# Mutating a minibinder against a bacterial phosphatidylethanolamine-binding protein

The starting design is a 75-residue minibinder that lays two helices against its target, a bacterial phosphatidylethanolamine-binding protein. All structures and binding outcomes here are computer predictions, not measurements.

Target sequence: MPKPLVLTSPRFKDGDLIPIAYTGEGEDISPPLQWTDMPAGTKSLALIVEDPDAPDPRNPQMTFSHWVVYNIPPSAQGLPEGATPDVLPEGARQGQNDFRRQNYGGPMPPVGMHRYYFRLFALDTVLPDLGRATRTQLREAMEGHIVGQAELIGLYTKVHHRGAESPGATPA

Starting binder: QLGLTFEEMLEYFREIAEEMKEVREEYEEDYEELKEMLEELEENDDEDDGDNRILVYAGYQVADKFQLRRERAAQ

Backbone model:
């Protein structure tokens, strides 16, 4: 059962470092995303951006949510760079990320190289307004409706603004 | 973890929130974000609670981002 849906970004390849602009070390805006090969019968799409390597990839303890988006119309073939509510495709809504905000929050991992999964789901339904849905609540609402999915993995580790030692950067 | 105890991390968040408050106009959203996290953590101080672990990790990232921006502004 192939999943033909394909998710890419024009700014980084699968498995590459996420450009600094899309991280807490830069402008902290969402990267541009593009997708193709949407399954027939798709009525909406959802996107979850999550990091399973938190707080430390050598000993992960949680999956941290960076972006929750749902009810993307099937007419959309991507999301723009710096996707704010006024430029999101009509109908698209944002849930609550783990910063407790309804937007994109970029990578800012304190230690190690983390994997940031951009997961796109094609659904055979349009979801109700879920309010400030978490990624878990969105996944529950999608259950039984997923007709395709794709992922794009970006990597990030702090490249740094600090030399050998930066005052006040992290408490000891 | 990040090399700090839960209590040390809360104290760090309080310290950063006070610094954000001082320059609040420029960091109003970050200040409100960190303040809300602190309120939640202080109401439920169970360091082994999964939601608390997520909030601590979120707060650390917000605090780290603020400090980076402050260092850049001082240059």
């Amino acid at each position: 059962m192939p999943k033909p849906l394909v998710l890419t970004s024009p700014r980084f390849k699968d498995g590459d470092l996420i450009p600094i602009a899309y991280t807490g070390e830069g402008e902290d805006i969402s990267p541009p995303l593009q997708w193709t090969d949407m399954p027939a019968g798709t009525k909406s799409l959802a996107l979850i951006v999550e990091d399973p390597d938190a707080p430390d990839p050598r000993n992960p303890q949680m999956t941290f949510s960076h972006w929750v988006v749902y009810n993307i119309p099937p007419s959309a073939q991507g999301l723009p760079e710096g996707a704010t509510p006024d430029v999101l495709p009509e109908g698209a809504r944002q849930g609550q990320n783990d910063f407790r905000r309804q937007n994109y929050g970029g990578p800012m991992p304190p230690v190690g190289m983390h994997r940031y999964y951009f997961r796109l789901f094609a659904l055979d339904t349009v979801l109700p307004d879920l309010g400030r849905a978490t990624r878990t609540q969105l996944r529950e609402a999608m259950e039984g409706h997923i007709v395709g999915q794709a992922e794009l993995i970006g990597l990030y580790t702090k490249v740094h603004h600090r030399g050998a030692e930066s005052p006040g950067a992290t408490p000891a | 973890q990040l090399g700090l105890t839960f209590e040390e991390m809360l104290e760090y968040f309080r310290e950063i929130a006070e610094e954000m408050k001082e320059v609040r106009e420029e960091y109003e959203e970050d200040y409100e974000e960190l303040k809300e996290m602190l309120e939640e953590l202080e109401e439920n101080d169970d360091e082994d609670d999964g939601d608390n672990r997520i909030l601590v990790y979120a707060g650390y990232q917000v605090a780290d981002k603020f400090q980076l921006r402050r260092e850049r502004a001082a240059q």

Helix 2 makes most of the contacts, running across the target's Met62, Phe64, Phe99, Met108 and Pro110. Helix 1 sets glutamates against the target's Arg100 and Arg101. Every mutation is in the binder, and each mutant is compared with the parent sequence, the best design up to that point.

## Leu55 to Lys

Can lysine replace Leu55, which rests against the target's Arg100? The swap is predicted to be neutral, and the parent sequence stays. Lys55 puts a positive charge beside that arginine, but a new hydrogen bond from binder Arg53 to target Gln61 may offset the repulsion.

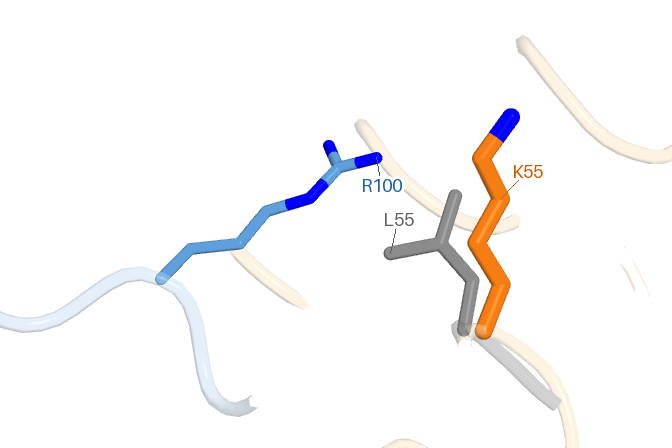
Leu55 to Lys beside target Arg100, with the old side chain gray, the new one orange and the target blue. Dashes in these pictures mark polar contacts in a single prediction; the discussion ignores those that don't recur across predictions.

## Tyr12 to Phe, Met37 to Lys, Glu40 to Lys, Tyr57 to Ser

Tyr12 grazes the target, Met37 touches its Phe99, Glu40 pairs with its Arg100, and Tyr57 nestles among its Ala54, Pro55, Met62, Phe64 and Pro110. What if all four change?

The modelled interaction gets far weaker, with no reliable placement of the binder, and the mutant is dropped. Serine probably leaves the hydrophobic patch unfilled, while Lys40 may repel target Arg100.

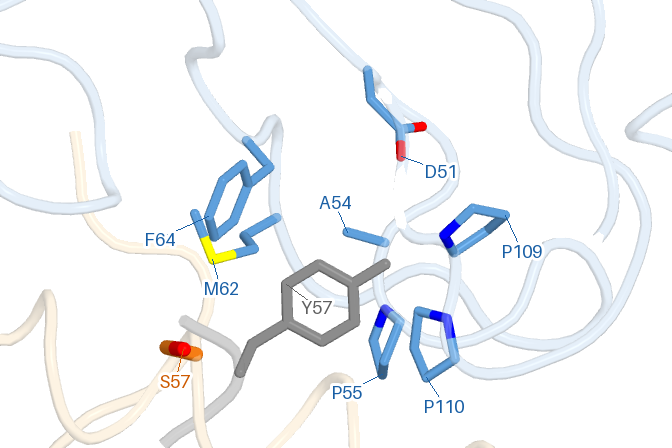
Tyr57 to Ser, with target Pro55, Met62, Phe64 and Pro110.

## Tyr57 to Leu, Leu68 to Phe, Glu71 to Ala

How does leucine fare in Tyr57's patch, alongside changes to Leu68, on target Glu25, and Glu71, which skims target Arg162? This set is computed to be highly unfavorable and is discarded. No dependable complex emerges. Leucine may lack the ring's reach, though the other mutations could share the blame.

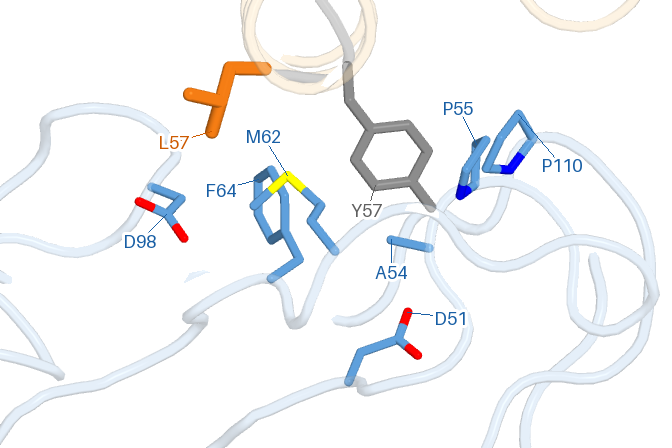
Tyr57 to Leu among target Pro55, Met62, Phe64 and Pro110.

## Arg53 to Lys, Tyr57 to Ala, Gln67 to Leu, Leu68 to Gln

Arg53 and Gln67 only brush the target, whereas Tyr57 covers its hydrophobic patch and Leu68 meets its Glu25. What does replacing them do?

It is predicted to be strongly deleterious, leaving the binding mode uncertain and the parent sequence in place. Removing the tyrosine ring is a plausible cause, but is not tested alone.

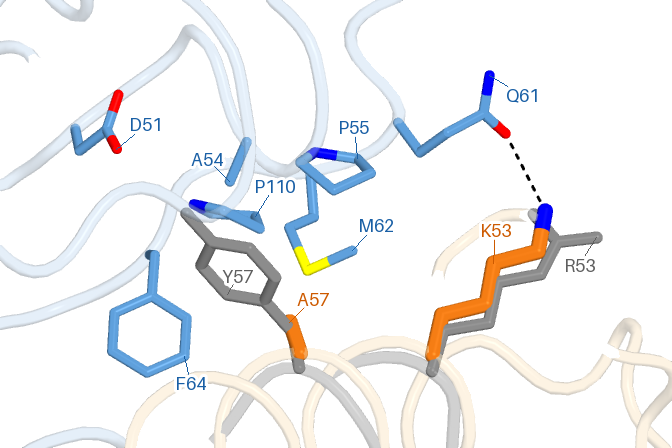
Tyr57 to Ala and Arg53 to Lys near target Gln61, Met62 and Phe64.

## Glu33 to Met

Glu33 lies against the target's Arg101 and forms a salt bridge with it. What happens with uncharged methionine there?

The modelled interaction gets stronger, and this mutant becomes the parent sequence. Met33 settles on target Phe99, suggesting that covering this ring is worth more than the old charge pair. The binder also shifts: its Glu36 pairs with target Arg100, its Gln67 hydrogen-bonds to target Arg162, and its Leu68 reaches target His160, while its Leu2 and Met37 lose contacts.

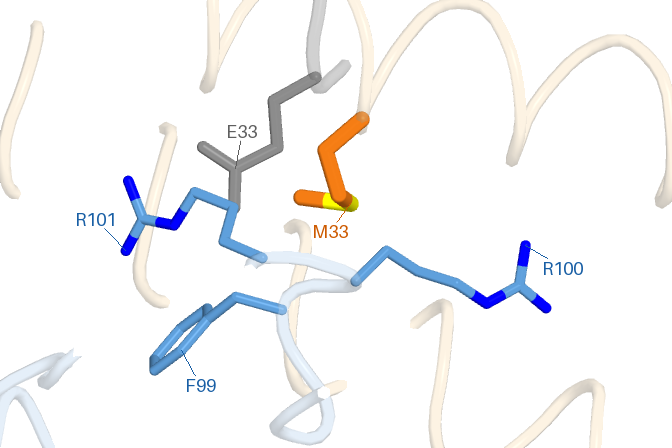
Glu33 to Met, with target Phe99, Arg100 and Arg101.

## Glu29 to Asp

Glu29 pairs with target Arg101 and hydrogen-bonds to target Asn103. Does shortening it matter? The mutation is predicted to be neutral and is not kept. Asp29 hardly reaches the arginine, so those contacts seem dispensable here.

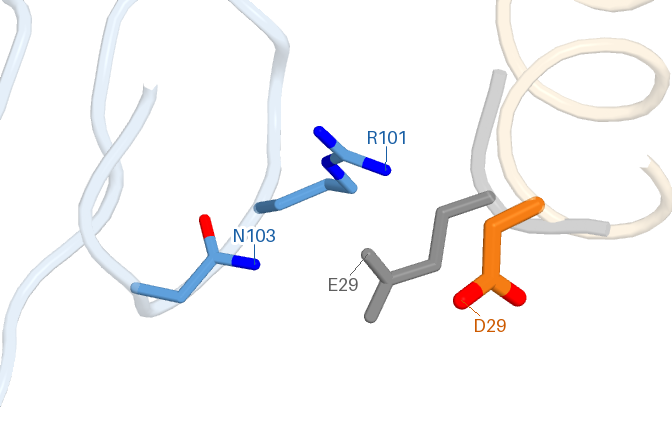
Glu29 to Asp beside target Arg101 and Asn103.

## Glu36 to Arg, Ile54 to Pro, Leu55 to Ala, Lys65 to Tyr

Glu36 and Leu55 contact the target's Arg100, Ile54 sits on its Phe64 and Asp98, and Lys65 pairs with its Asp28. How do these replacements fare together?

They are computed to be very unfavorable and are set aside, with no trustworthy structure to inspect. Proline may distort helix 2, and Arg36 would face another positive charge.

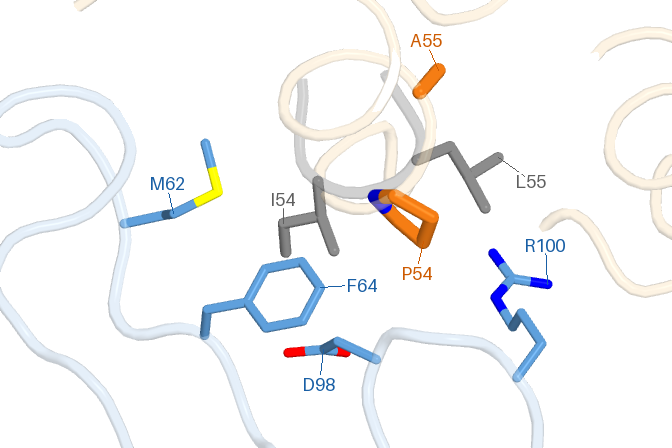
Ile54 to Pro and Leu55 to Ala, with target Phe64, Asp98 and Arg100.

## Thr5 to Ser

What about Thr5, a loop residue with no lasting target contact? With serine, the modelled interaction is essentially unchanged, so the parent sequence stands. Ser5 is also out of steady contact, which probably explains the indifference, although a few contacts lapse elsewhere.

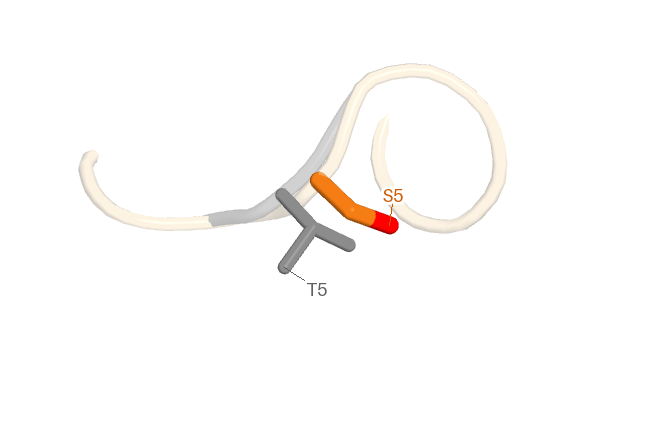
Thr5 to Ser, with no target residue close enough to draw.

## Glu71 to Tyr

Glu71 now leans on target Arg162. Would an aromatic ring suit that spot? Tyrosine is predicted to be neutral and is not adopted. It finds no steady partner, suggesting that the old contact contributes little.

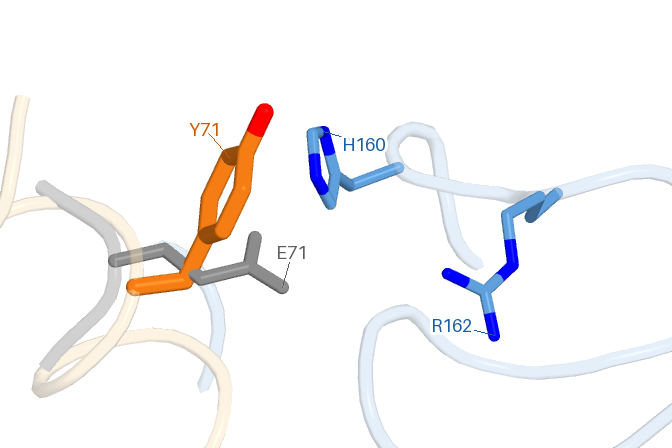
Glu71 to Tyr near target His160 and Arg162.

## Met33 to Asn, Ala58 to Phe, Arg72 to Tyr

Met33 touches the target's Phe99, Ala58 lies against its Phe64 and Phe99, and Arg72 hydrogen-bonds to its Glu25 backbone. What comes of one amide and two new rings?

The modelled interaction gets much weaker, and the mutant is rejected. Phe58 still touches both phenylalanines, but Asn33 only grazes target Phe99, and Tyr72 trades the hydrogen bond for a brush with target His160. Lost methionine packing and crowding at position 58 are both plausible costs.

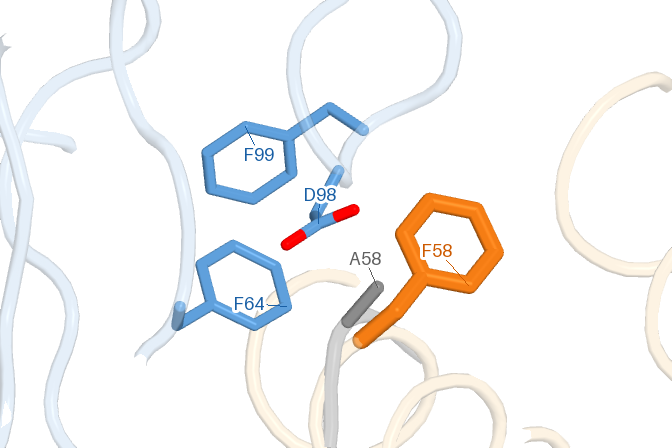
Ala58 to Phe, with target Phe64, Asp98 and Phe99.

## Asp30 to Thr, Arg53 to Met, Gln61 to Tyr

The binder's Asp30 pairs with target Arg101, its Arg53 skims target Gln61 and Met62, and its own Gln61 fits against target Phe99 and Met108. Is there room for change here?

The trio is predicted to be severely deleterious and goes no further. The binder cannot be placed with confidence; tyrosine may be too bulky for the glutamine's slot, and threonine cannot keep the salt bridge.

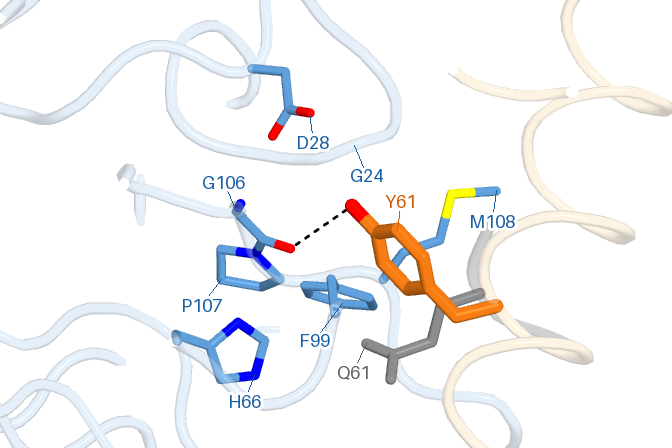
Binder Gln61 to Tyr, with target His66, Phe99 and Met108.

## Leu55 to Trp

Does a larger side chain at Leu55 change its dealings with target Arg100? Predicted binding holds level, and leucine stays. Trp55 rests on the same arginine, while binder Glu36 loses its salt bridge to it. Together with the lysine result, this suggests a tolerant position.

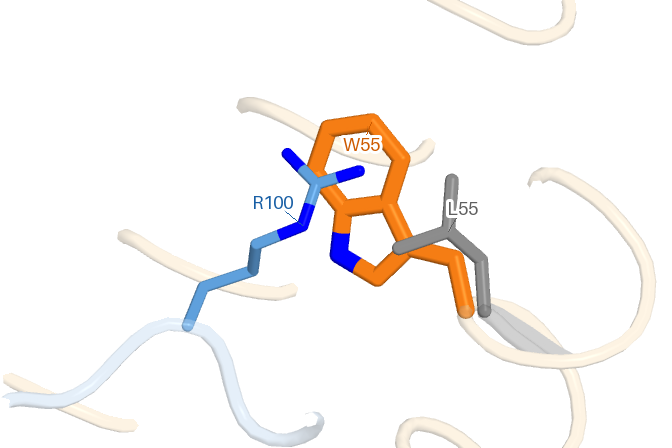
Leu55 to Trp beside target Arg100.

## Leu2 to Val, Tyr57 to Arg, Ala58 to Ile

Leu2 now has no steady partner, while Tyr57 and Ala58 share the hydrophobic surface around target Phe64. How does that surface take arginine and isoleucine, with valine at position 2?

The combination is computed to be strongly unfavorable and is dropped, yielding no convincing bound arrangement. Burying a charge at 57 is probably costly, and branched isoleucine may not fit at 58.

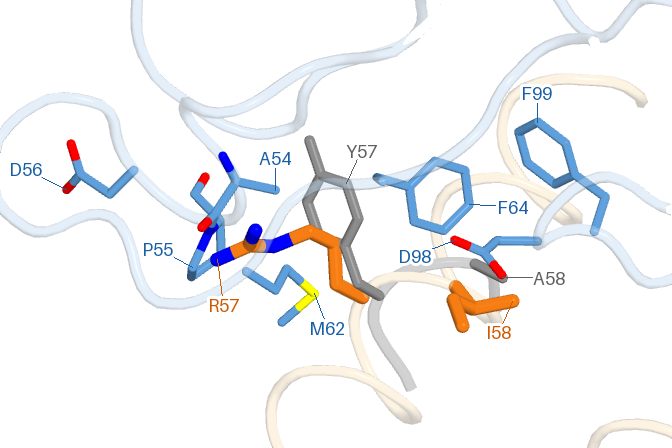
Tyr57 to Arg and Ala58 to Ile, overlaid on the parent's pose, with target Met62, Phe64 and Phe99.

## Gln1 to Trp, Tyr57 to Val, Ala58 to Met, Lys65 to Met

Gln1 brushes the target's Pro110, Tyr57 and Ala58 cover its Phe64, and Lys65 meets its Gly24 and Asp28. What if all four take nonpolar replacements?

The modelled interaction becomes far weaker, so none is kept. In a shifted pose, Trp1 finds target Pro55, Val57 retains only target Met62 and Phe64, and neither new methionine makes steady contact. Hydrophobicity apparently cannot substitute for shape.

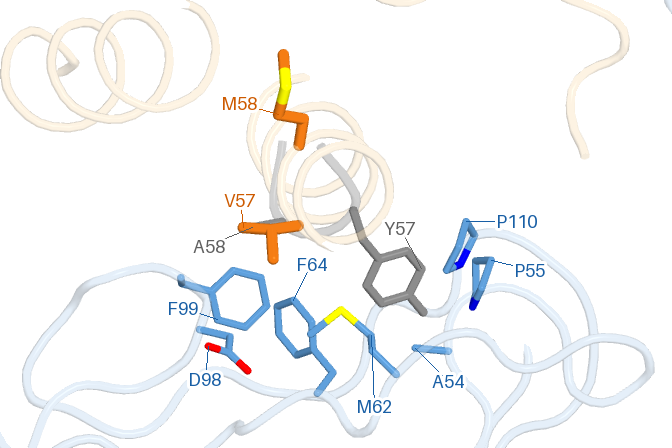
Tyr57 to Val and Ala58 to Met, with target Met62, Phe64 and Phe99.

## Met33 to Tyr, Gln61 to Ile, Asp64 to Tyr, Gln67 to Ser

Binder Met33 and Gln61 both touch target Phe99. Asp64 forms salt bridges with target Lys158 and Arg162, and Gln67 hydrogen-bonds to that arginine. Can both regions be remodelled at once?

This mutant is predicted to be highly deleterious and is discarded. Its docking is unresolved, but losing the aspartate's charge pairs and disturbing the fit around target Phe99 could each contribute.

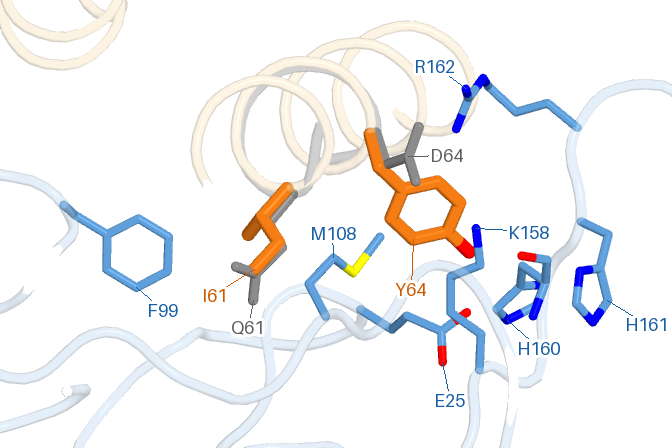
Asp64 to Tyr and Gln61 to Ile, overlaid on the parent's pose, with target Phe99, Met108, Lys158 and Arg162.

## Leu55 to Asn, Glu71 to Ala, Arg72 to Leu

These residues touch the target's Arg100, Arg162 and Glu25 backbone, respectively. How much rides on them?

Apparently little: the set is predicted to be neutral, and the parent sequence is retained. Asn55 hydrogen-bonds to target Arg100, while Ala71 and Leu72 make no lasting contact. The end of helix 2 seems peripheral, unless the new bond masks a loss.

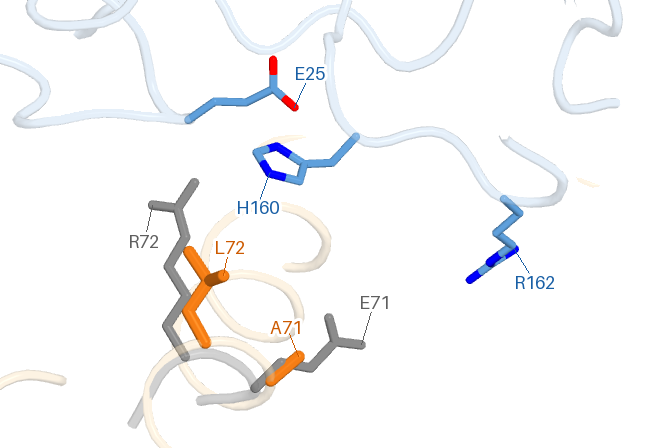
Glu71 to Ala and Arg72 to Leu near target Glu25, His160 and Arg162.

## Glu40 to Ser, Asp45 to Gln, Gly59 to Ala

Glu40 forms a salt bridge with target Arg100; Asp45, in a loop, and Gly59, in helix 2, have no steady target contact. What follows from changing them together?

The result is computed to be favorable, and all three enter the parent sequence. Ser40 hydrogen-bonds to target Arg100, binder Met33 and Glu36 engage target Arg101 as binder Asp30 lets go, and binder Met37 returns to target Phe99. Alanine may also steady the helix better than glycine, though no single mutation can be credited.

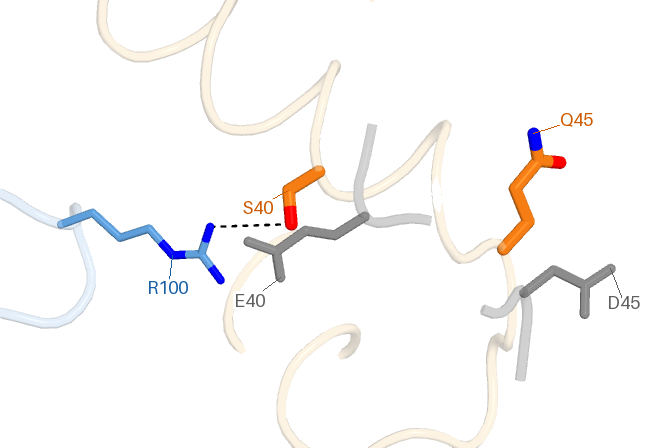
Glu40 to Ser and Asp45 to Gln, with target Arg100.

## Ala17 to Leu, Glu29 to Asp, Asp48 to Asn, Arg69 to Lys

Glu29 pairs with target Arg101, Arg69 grazes target Gly26, and Ala17 and Asp48 lack steady target contacts. Do these mostly outlying changes register?

They are predicted to be beneficial and are all carried forward. Asp29 keeps the salt bridge, and the other three make no lasting contact. The contacts do not explain the gain, particularly as Glu29 to Asp alone is neutral in an earlier parent sequence.

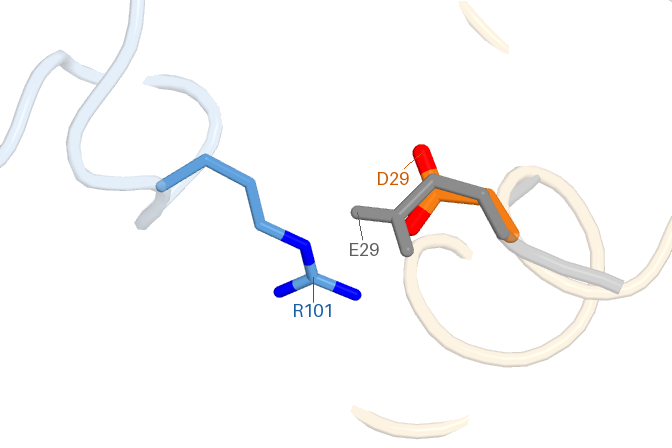
Glu29 to Asp beside target Arg101.

## What this target wants from a binder

The best design combines Ala17 to Leu, Glu29 to Asp, Glu33 to Met, Glu40 to Ser, Asp45 to Gln, Asp48 to Asn, Gly59 to Ala and Arg69 to Lys. Its interface is confidently modelled, and its predicted interaction is far stronger than the starting design's.

Final binder: QLGLTFEEMLEYFREILEEMKEVREEYEDDYEMLKEMLESLEENQDENDGDNRILVYAAYQVADKFQLKRERAAQ

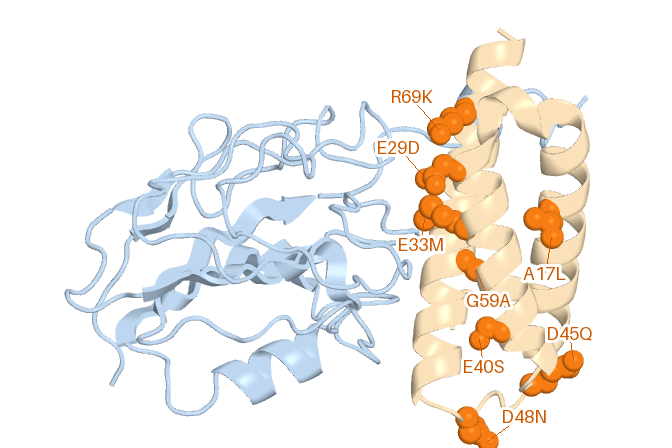
The final complex, with the target pale blue, the binder pale orange and side chains that differ from the start as orange spheres.

The predictions favor preserving the middle of binder helix 2: aromatic Tyr57 across the target's Pro55, Met62, Phe64 and Pro110, hydrophobic Ile54 beside it, small Ala58 against target Phe64 and Phe99, and slender Gln61 against target Phe99 and Met108. Further along, acidic Asp64 and basic Lys65 complement the target's Lys158 and Asp28. These positions only change in combination, so their individual importance is inferred.

On helix 1, the predictions favor methionine at 33, near target Phe99 and Arg101, the only gain traced to one mutation. Acidic or hydrogen-bonding neighbors meet the target's Arg100 and Arg101. Binder positions 5, 55 and 71 appear forgiving.

The changes to avoid, judging by the mutants with much weaker predicted binding, are replacing Tyr57 with a small, aliphatic or charged residue, enlarging Ala58, putting proline at 54, and swapping Gln61, Asp64 or Lys65 for bulky hydrophobic side chains.